# Varying a nanobody against ribosome-binding factor A

The nanobody covers a surface of helices and loops on ribosome-binding factor A from Endomicrobiia, where positively charged arginines flank a leucine-rich hydrophobic patch. All structures and binding outcomes here are computed, not measured.

Target sequence: MPLSYKRSVRVSELIQQTISSIVREMKDLDAGLVTVMGANLTDDLLSCKIYYSVLGSEEYKKKVAGILKRSTKQVRHKLALRLNLRCTPTISFVYDDSNERATKVFDMLQRIEEEKDKCIF

Starting nanobody: EVQLVESGGGLVQPGGSLTLSCAASGFSTPVFYMAWYRQAPGKKRELVAGVYIDFMTDYMDSVKGRFTISRDNAKNSVYLQMNSLRAEDTAVYYCAADRGLHPDPEYWGQGTLVTVSS

Co-folded model of the target and the binder:
């Protein structure tokens, strides 16, 4: 019989919730403009990608990326303390551009329709 | 030294109830994961229920709605309330604890026998 739970999925959810709280507490970030979107723990349980999004200018997005990169060790340490983990996975922050990609595809389709209209026989 | 000590096992009639308790000593802070496993004669040890440090729980399908796991982080204790007991619930029940992410728990108790019989 299949198991009634998947530990790796449950742990990823817990990591996401904990990291989201840690990021909201970072004083050099605007808490309302940075969102943790998800966490993906590798099958070997050694590393975890933290997906985030940023509402704001390209300049602010670059600032947030720099802050998160410099803070990765501190965030990992706080994660270990809050979850009381003996072995904490390494953390990397990955920008989630799925909304931007969807908008670019929509804009591209609109331009194609406009170009078709210009090429009327 | 880490020790896990189970209590609350015994003989009970079908449809009855038992509460299992596990006291964990040797931990200074709440452990990440605590669980109850069981092993019936001639069968593999199986996960019955688990609870994480944030109180999120998981249950095997056959005990959902009948068993409730809970924990006390101040004591590092874990409990299993077993209701509507059936003959197939007869087993040695083991308390387990884990500070890591691996699927097999690091620490085990000695077990407590639960017998469900008329």
């Amino acid at each position: 019989m299949p198991l009634s739970y998947k530990r790796s999925v449950r742990v990823s959810e817990l990591i996401q919730q904990t990291i989201s709280s840690i990021v909201r507490e970072m004083k050099d970030l605007d808490a309302g403009l940075v969102t943790v979107m998800g966490a993906n723990l590798t099958d070997d349980l050694l590393s975890c990608k933290i997906y985030y999004s940023v509402l704001g200018s390209e300049e602010y997005k670059k600032k947030v990326a720099g802050i998160l990169k410099r803070s990765t060790k501190q965030v990992r340490h706080k994660l270990a303390l809050r979850l009381n983990l003996r072995c904490t996975p390494t953390i990397s922050f990955v920008y989630d551009d799925s909304n931007e990609r969807a908008t670019k595809v929509f804009d591209m389709l609109q331009r194609i329709e406009e170009e078709k209209d210009k090429c009327i026989f | 030294e880490v020790q896990l000590v189970e209590s609350g096992g015994g003989l009970v009639q079908p449809g009855g109830s038992l509460t299992l308790s596990c006291a964990a000593s040797g931990f200074s802070t709440p452990v990440f994961y605590m669980a109850w496993y069981r092993q019936a004669p001639g069968k593999k040890r199986e996960l019955v229920a688990g609870v994480y440090i944030d109180f999120m729980t998981d249950y095997m399908d056959s005990v959902k709605g009948r068993f409730t796991i809970s924990r006390d982080n101040a004591k590092n204790s874990v409990y299993l309330q077993m209701n509507s007991l059936r003959a197939e619930d007869t087993a040695v029940y083991y308390c387990a604890a884990d500070r890591g992410l691996h699927p097999d728990p690091e620490y085990w108790g000695q077990g407590t026998l639960v017998t469900v019989s008329s």

Each candidate is built from and compared with the current lead, the best design so far. Target residues are labelled as such; all others belong to the nanobody, whose binding loops are CDR1, CDR2 and CDR3.

## Ile53Pro

Ile53 in CDR2 rests against target Leu83. With proline here, the candidate ranks lower and has no reliable pose. Proline may distort the loop as well as remove a hydrophobic contact.

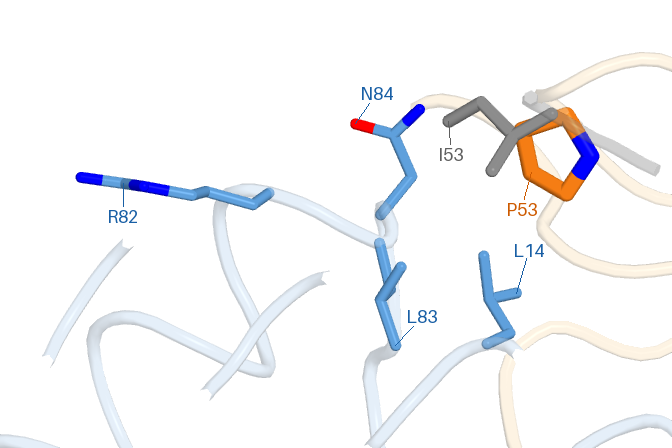
Ile53Pro near target Leu14 and Leu83, with the old side chain gray, the new one orange and target residues blue. The close-ups each come from a single predicted structure, whose polar contacts are dashed; the text goes by what most predictions agree on, which may be fewer bonds.

## Asp98Ser and Arg99Ser

In CDR3, Asp98 forms a salt bridge with target Arg7. Arg99 shares a backbone hydrogen bond with target Arg86 and lies against it, bringing like charges together. Changing both to serine greatly improves predicted binding, and this becomes the current lead.

Ser99 keeps the backbone bond, while Ser98 has no steady contact. Tyr52 and the Leu101 backbone gain hydrogen bonds to target Arg7, though Leu101 leaves target Leu45. Less repulsion and a resettled loop may both help, but this pair cannot apportion the credit.

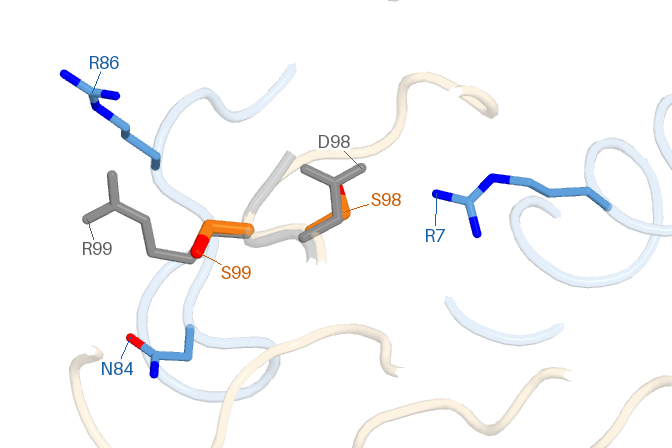
Asp98Ser and Arg99Ser with target Arg7, Asn84 and Arg86.

## Glu106Asp

Glu106 in CDR3 has no stable target contact in the current lead. Shortened to aspartate, it gives a candidate that ranks far worse. Asp106 forms a salt bridge with target Arg86, while Tyr52 stops packing against target Arg7. These changes do not readily explain so large a drop.

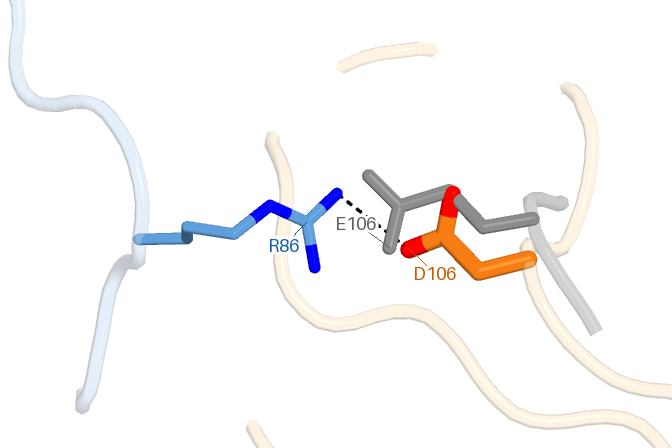
Glu106Asp beside target Arg86.

## Ser98Trp

Tryptophan replaces Ser98, which has no lasting partner on the target. Predicted binding is sharply reduced, and the nanobody cannot be placed with confidence. The bulky ring probably disturbs the shape of CDR3.

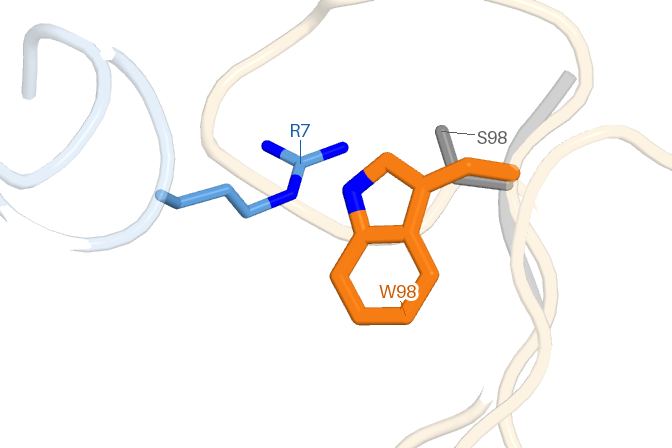
Ser98Trp near target Arg7.

## Pro103Tyr

Pro103 in CDR3 only grazes target Arg7. The tyrosine candidate ranks lower. Tyr103 lies against target Ser4 and Arg7, and Ser99 gains a hydrogen bond to target Arg86, but Tyr52 loses its hold on target Arg7. That loss, or the loss of proline's rigidity, may outweigh the gains.

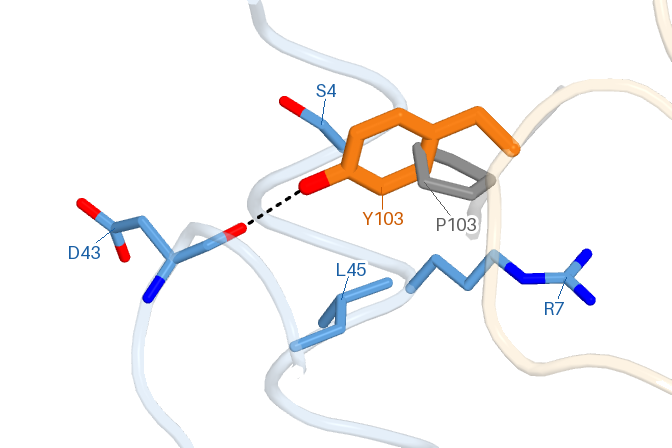
Pro103Tyr with target Ser4, Arg7, Asp43 and Leu45.

## Asp58Thr and Gly100Ala

Asp58 in CDR2 packs against target Arg10 and forms a salt bridge with it, while the Gly100 backbone in CDR3 bonds to target Arg7. With threonine and alanine in their places, the candidate ranks far lower. No dependable pose emerges. Losing the charge pair, crowding a tight turn, or both could be responsible.

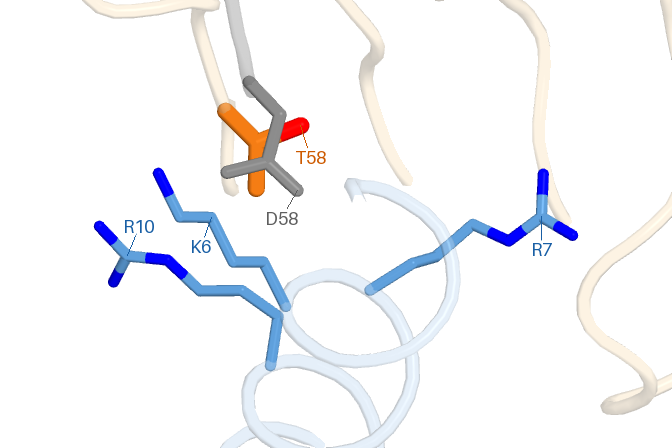
Asp58Thr with target Lys6, Arg7 and Arg10.

## Tyr52His

Tyr52 in CDR2 hydrogen-bonds to target Arg7 and nestles against target Arg7, Arg10 and Leu14. Histidine greatly reduces predicted binding and leaves the pose uncertain. Its smaller, more polar ring probably cannot provide the same reach and packing.

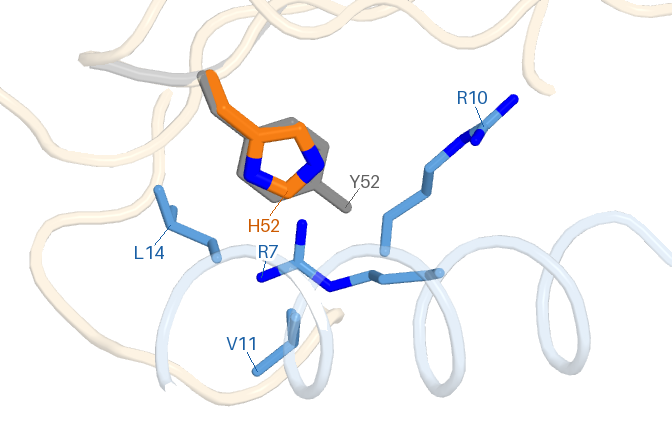
Tyr52His laid onto the earlier design's pose, with target Arg7, Arg10, Val11 and Leu14.

## Leu101Asn and Tyr107Ser

Leu101 in CDR3 sits among target Val11, Leu41, Leu85 and Pro89, its backbone bonded to target Arg7. Tyr107 merely brushes target Arg86. The double mutation ranks far worse and yields no trustworthy pose. Placing polar asparagine in a hydrophobic patch is the likelier cause, although neither change is tested alone.

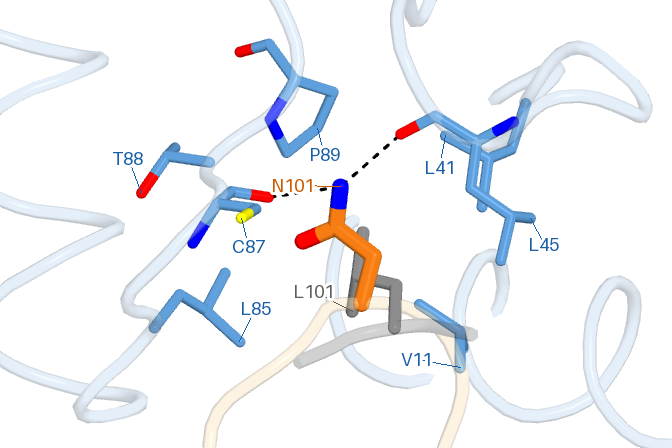
Leu101Asn among target Val11, Leu41, Leu85 and Pro89.

## Ser99Glu

Glutamate replaces Ser99, whose backbone pairs with that of target Arg86. Predicted binding is essentially unchanged, so the current lead keeps serine. Glu99 retains the backbone bond and adds a salt bridge to the same arginine, while Tyr52 loses packing against target Arg7. The bridge may only repay that loss and the cost of shedding water.

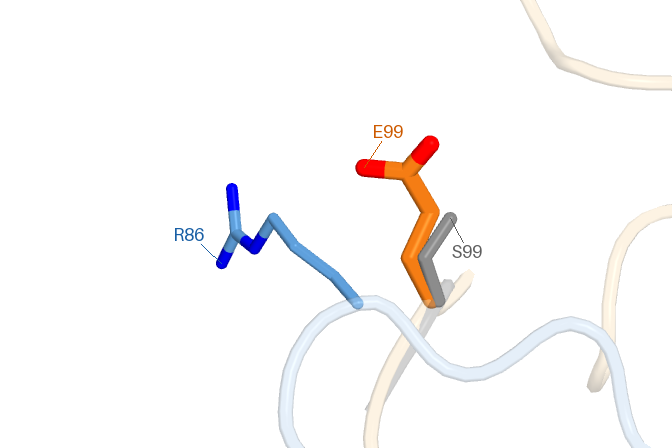
Ser99Glu beside target Arg86.

## Pro103Glu

Pro103, in light contact with target Arg7, now becomes glutamate. This candidate ranks worse. Glu103 packs against that arginine without a salt bridge, and Tyr52 no longer packs there. Framework Lys64 also loses an unfavorable approach to target Lys6. As with tyrosine, the result suggests that proline helps organize its surroundings.

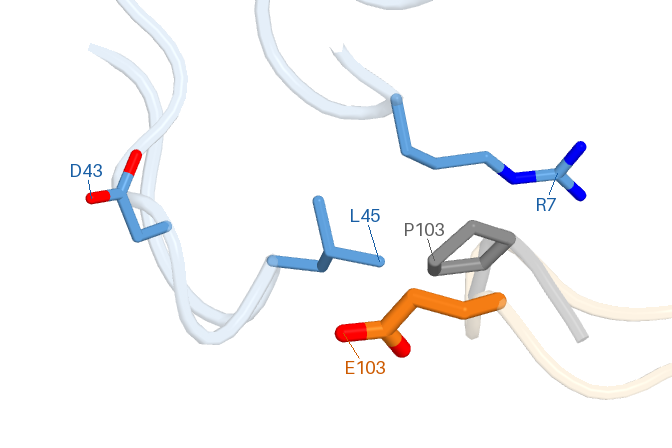
Pro103Glu with target Arg7, Asp43 and Leu45.

## Tyr52Gln, Met56Gln and Thr57Gln

These CDR2 residues all meet target Arg10, Thr57 only faintly, and Tyr52 also engages target Arg7 and Leu14. Converting them to glutamine leaves predicted binding much reduced, with no convincing pose. Losing the tyrosine ring could suffice, given the histidine result, but the other mutations may contribute.

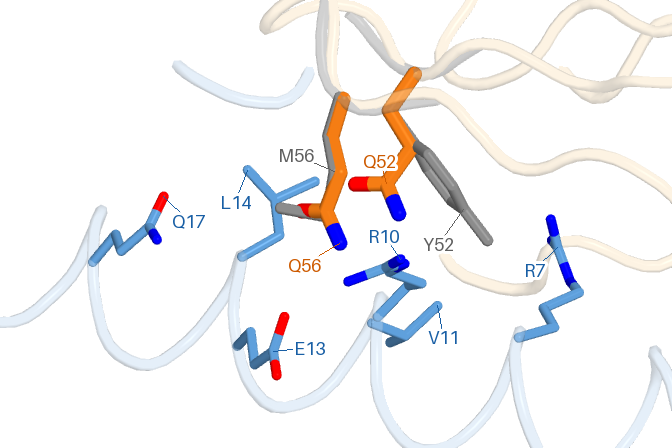
Tyr52Gln and Met56Gln laid onto the earlier design's pose, with target Arg7, Arg10, Glu13 and Leu14.

## Phe55Gly

Phe55 in CDR2 makes no consistent contact with the target. The glycine candidate ranks higher and becomes the current lead. Gly55 makes none either, so contacts do not explain the gain. Glycine may let the loop turn more comfortably.

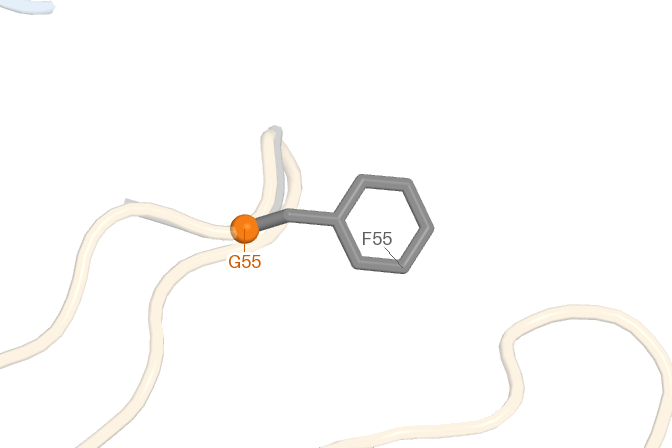
Phe55Gly, with no target residue close enough to draw.

## Met56Gly, Ser99Leu and His102Tyr

Met56 leans on target Arg10, and the Ser99 backbone bonds to target Arg86. His102 in CDR3 touches target Leu45 and bonds through its backbone to target Arg7. Together, the mutations rank far lower, and the modelled placement is unreliable. Lost methionine packing or extra bulk in CDR3 could be to blame.

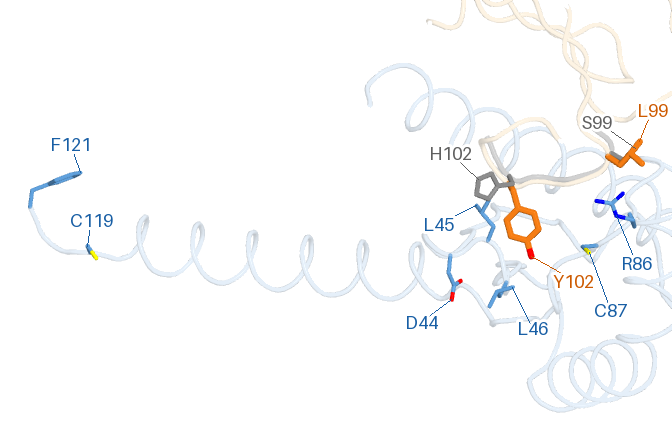
Ser99Leu and His102Tyr near target Asp44, Leu45, Arg86 and Cys87.

## Ser99Arg

Ser99, with its backbone bond to target Arg86, returns to the starting arginine. Predicted binding is reduced. The backbone bond survives, but Tyr52 loses its hydrogen bond to target Arg7. In this version of the loop, the long side chain may shift how the nanobody sits.

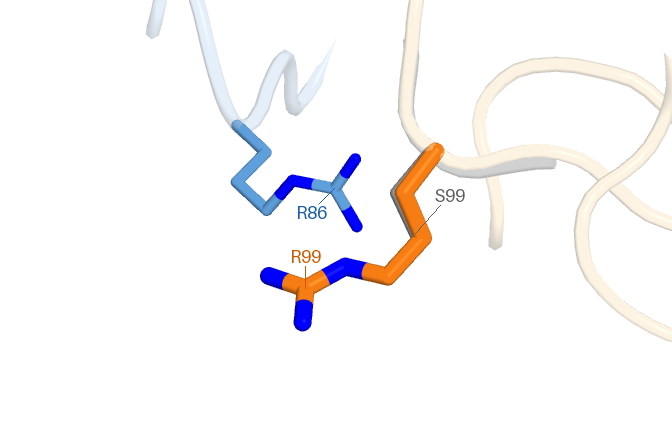
Ser99Arg beside target Arg86.

## Thr29Gly, Ser99Arg and His102Gly

The same arginine, opposite target Arg86, now comes with glycines replacing Thr29 in CDR1, which skims target Asn84, and His102, which contacts target Arg7 and Leu45. This candidate ranks better and becomes the current lead.

Arg99 keeps its backbone bond and packs against target Arg86. Gly102 preserves the backbone bond to target Arg7 but gives up the contact with target Leu45. Gly29 still skims target Asn84, to which Ser28 loses a hydrogen bond. Since Ser99Arg alone ranks lower, one or both glycines probably supply the gain, perhaps by letting the loops adjust.

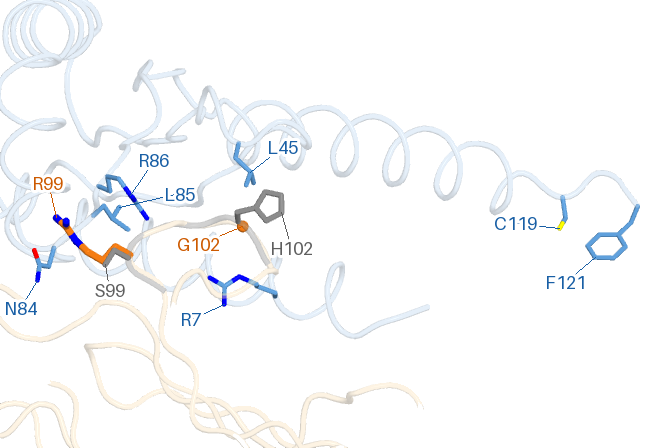
Ser99Arg and His102Gly with target Arg7, Leu45, Asn84 and Arg86.

## Val31Lys

Val31 in CDR1 has only marginal contact with target Asn84. With lysine, the candidate ranks far worse and lacks a credible pose. Added positive charge may be unwelcome near this arginine-rich surface, or valine may support the loop's shape.

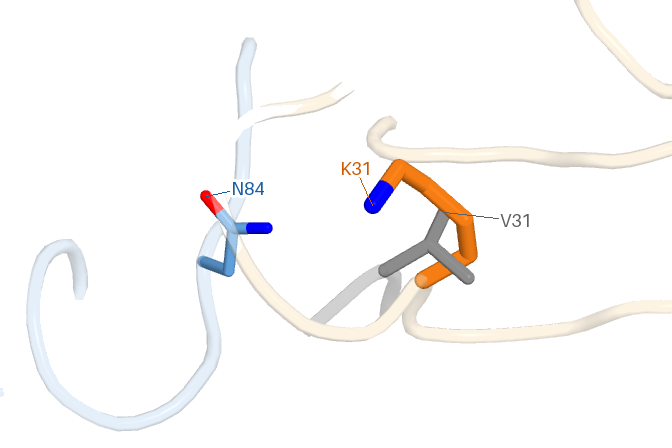
Val31Lys near target Asn84.

## The resulting design and what the target wants

The best design overall carries Thr29Gly, Phe55Gly, Asp98Ser and His102Gly, with position 99 back at arginine. It ranks far better than the start, and its predicted interface is moderately confident.

Final nanobody: EVQLVESGGGLVQPGGSLTLSCAASGFSGPVFYMAWYRQAPGKKRELVAGVYIDGMTDYMDSVKGRFTISRDNAKNSVYLQMNSLRAEDTAVYYCAASRGLGPDPEYWGQGTLVTVSS

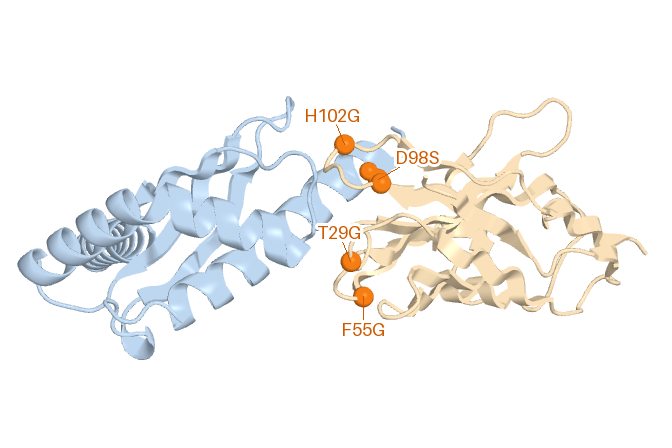
The final complex, with the target pale blue, the nanobody pale orange and side chains that differ from the start as orange spheres.

The predictions favor tyrosine at 52, spanning target Arg7, Arg10, Val11 and Leu14. They also favor hydrophobic leucine at 101, against target Val11, Leu41, Leu85 and Pro89, and acidic aspartate at 58, paired with target Lys6 and Arg10, though both inferences rest on combined mutations. Phe32, Ile53 and Met56 add nonpolar packing.

Much of the remaining modelled interface uses the nanobody's backbone: positions 28 and 30 bond to target Asn84, 99 to target Arg86, and 100 to 102 to target Arg7. The best-ranked loops have small residues at 29, 55, 98, 100 and 102, proline at 103, and glutamate at 106, paired with target Arg86. Position 99 accepts serine, glutamate or, depending on the other mutations, arginine.

The predictions argue against proline at 53, tryptophan at 98, lysine at 31, aspartate at 106, and smaller polar replacements at 52 or, probably, 101. An added salt bridge does not by itself ensure better predicted binding.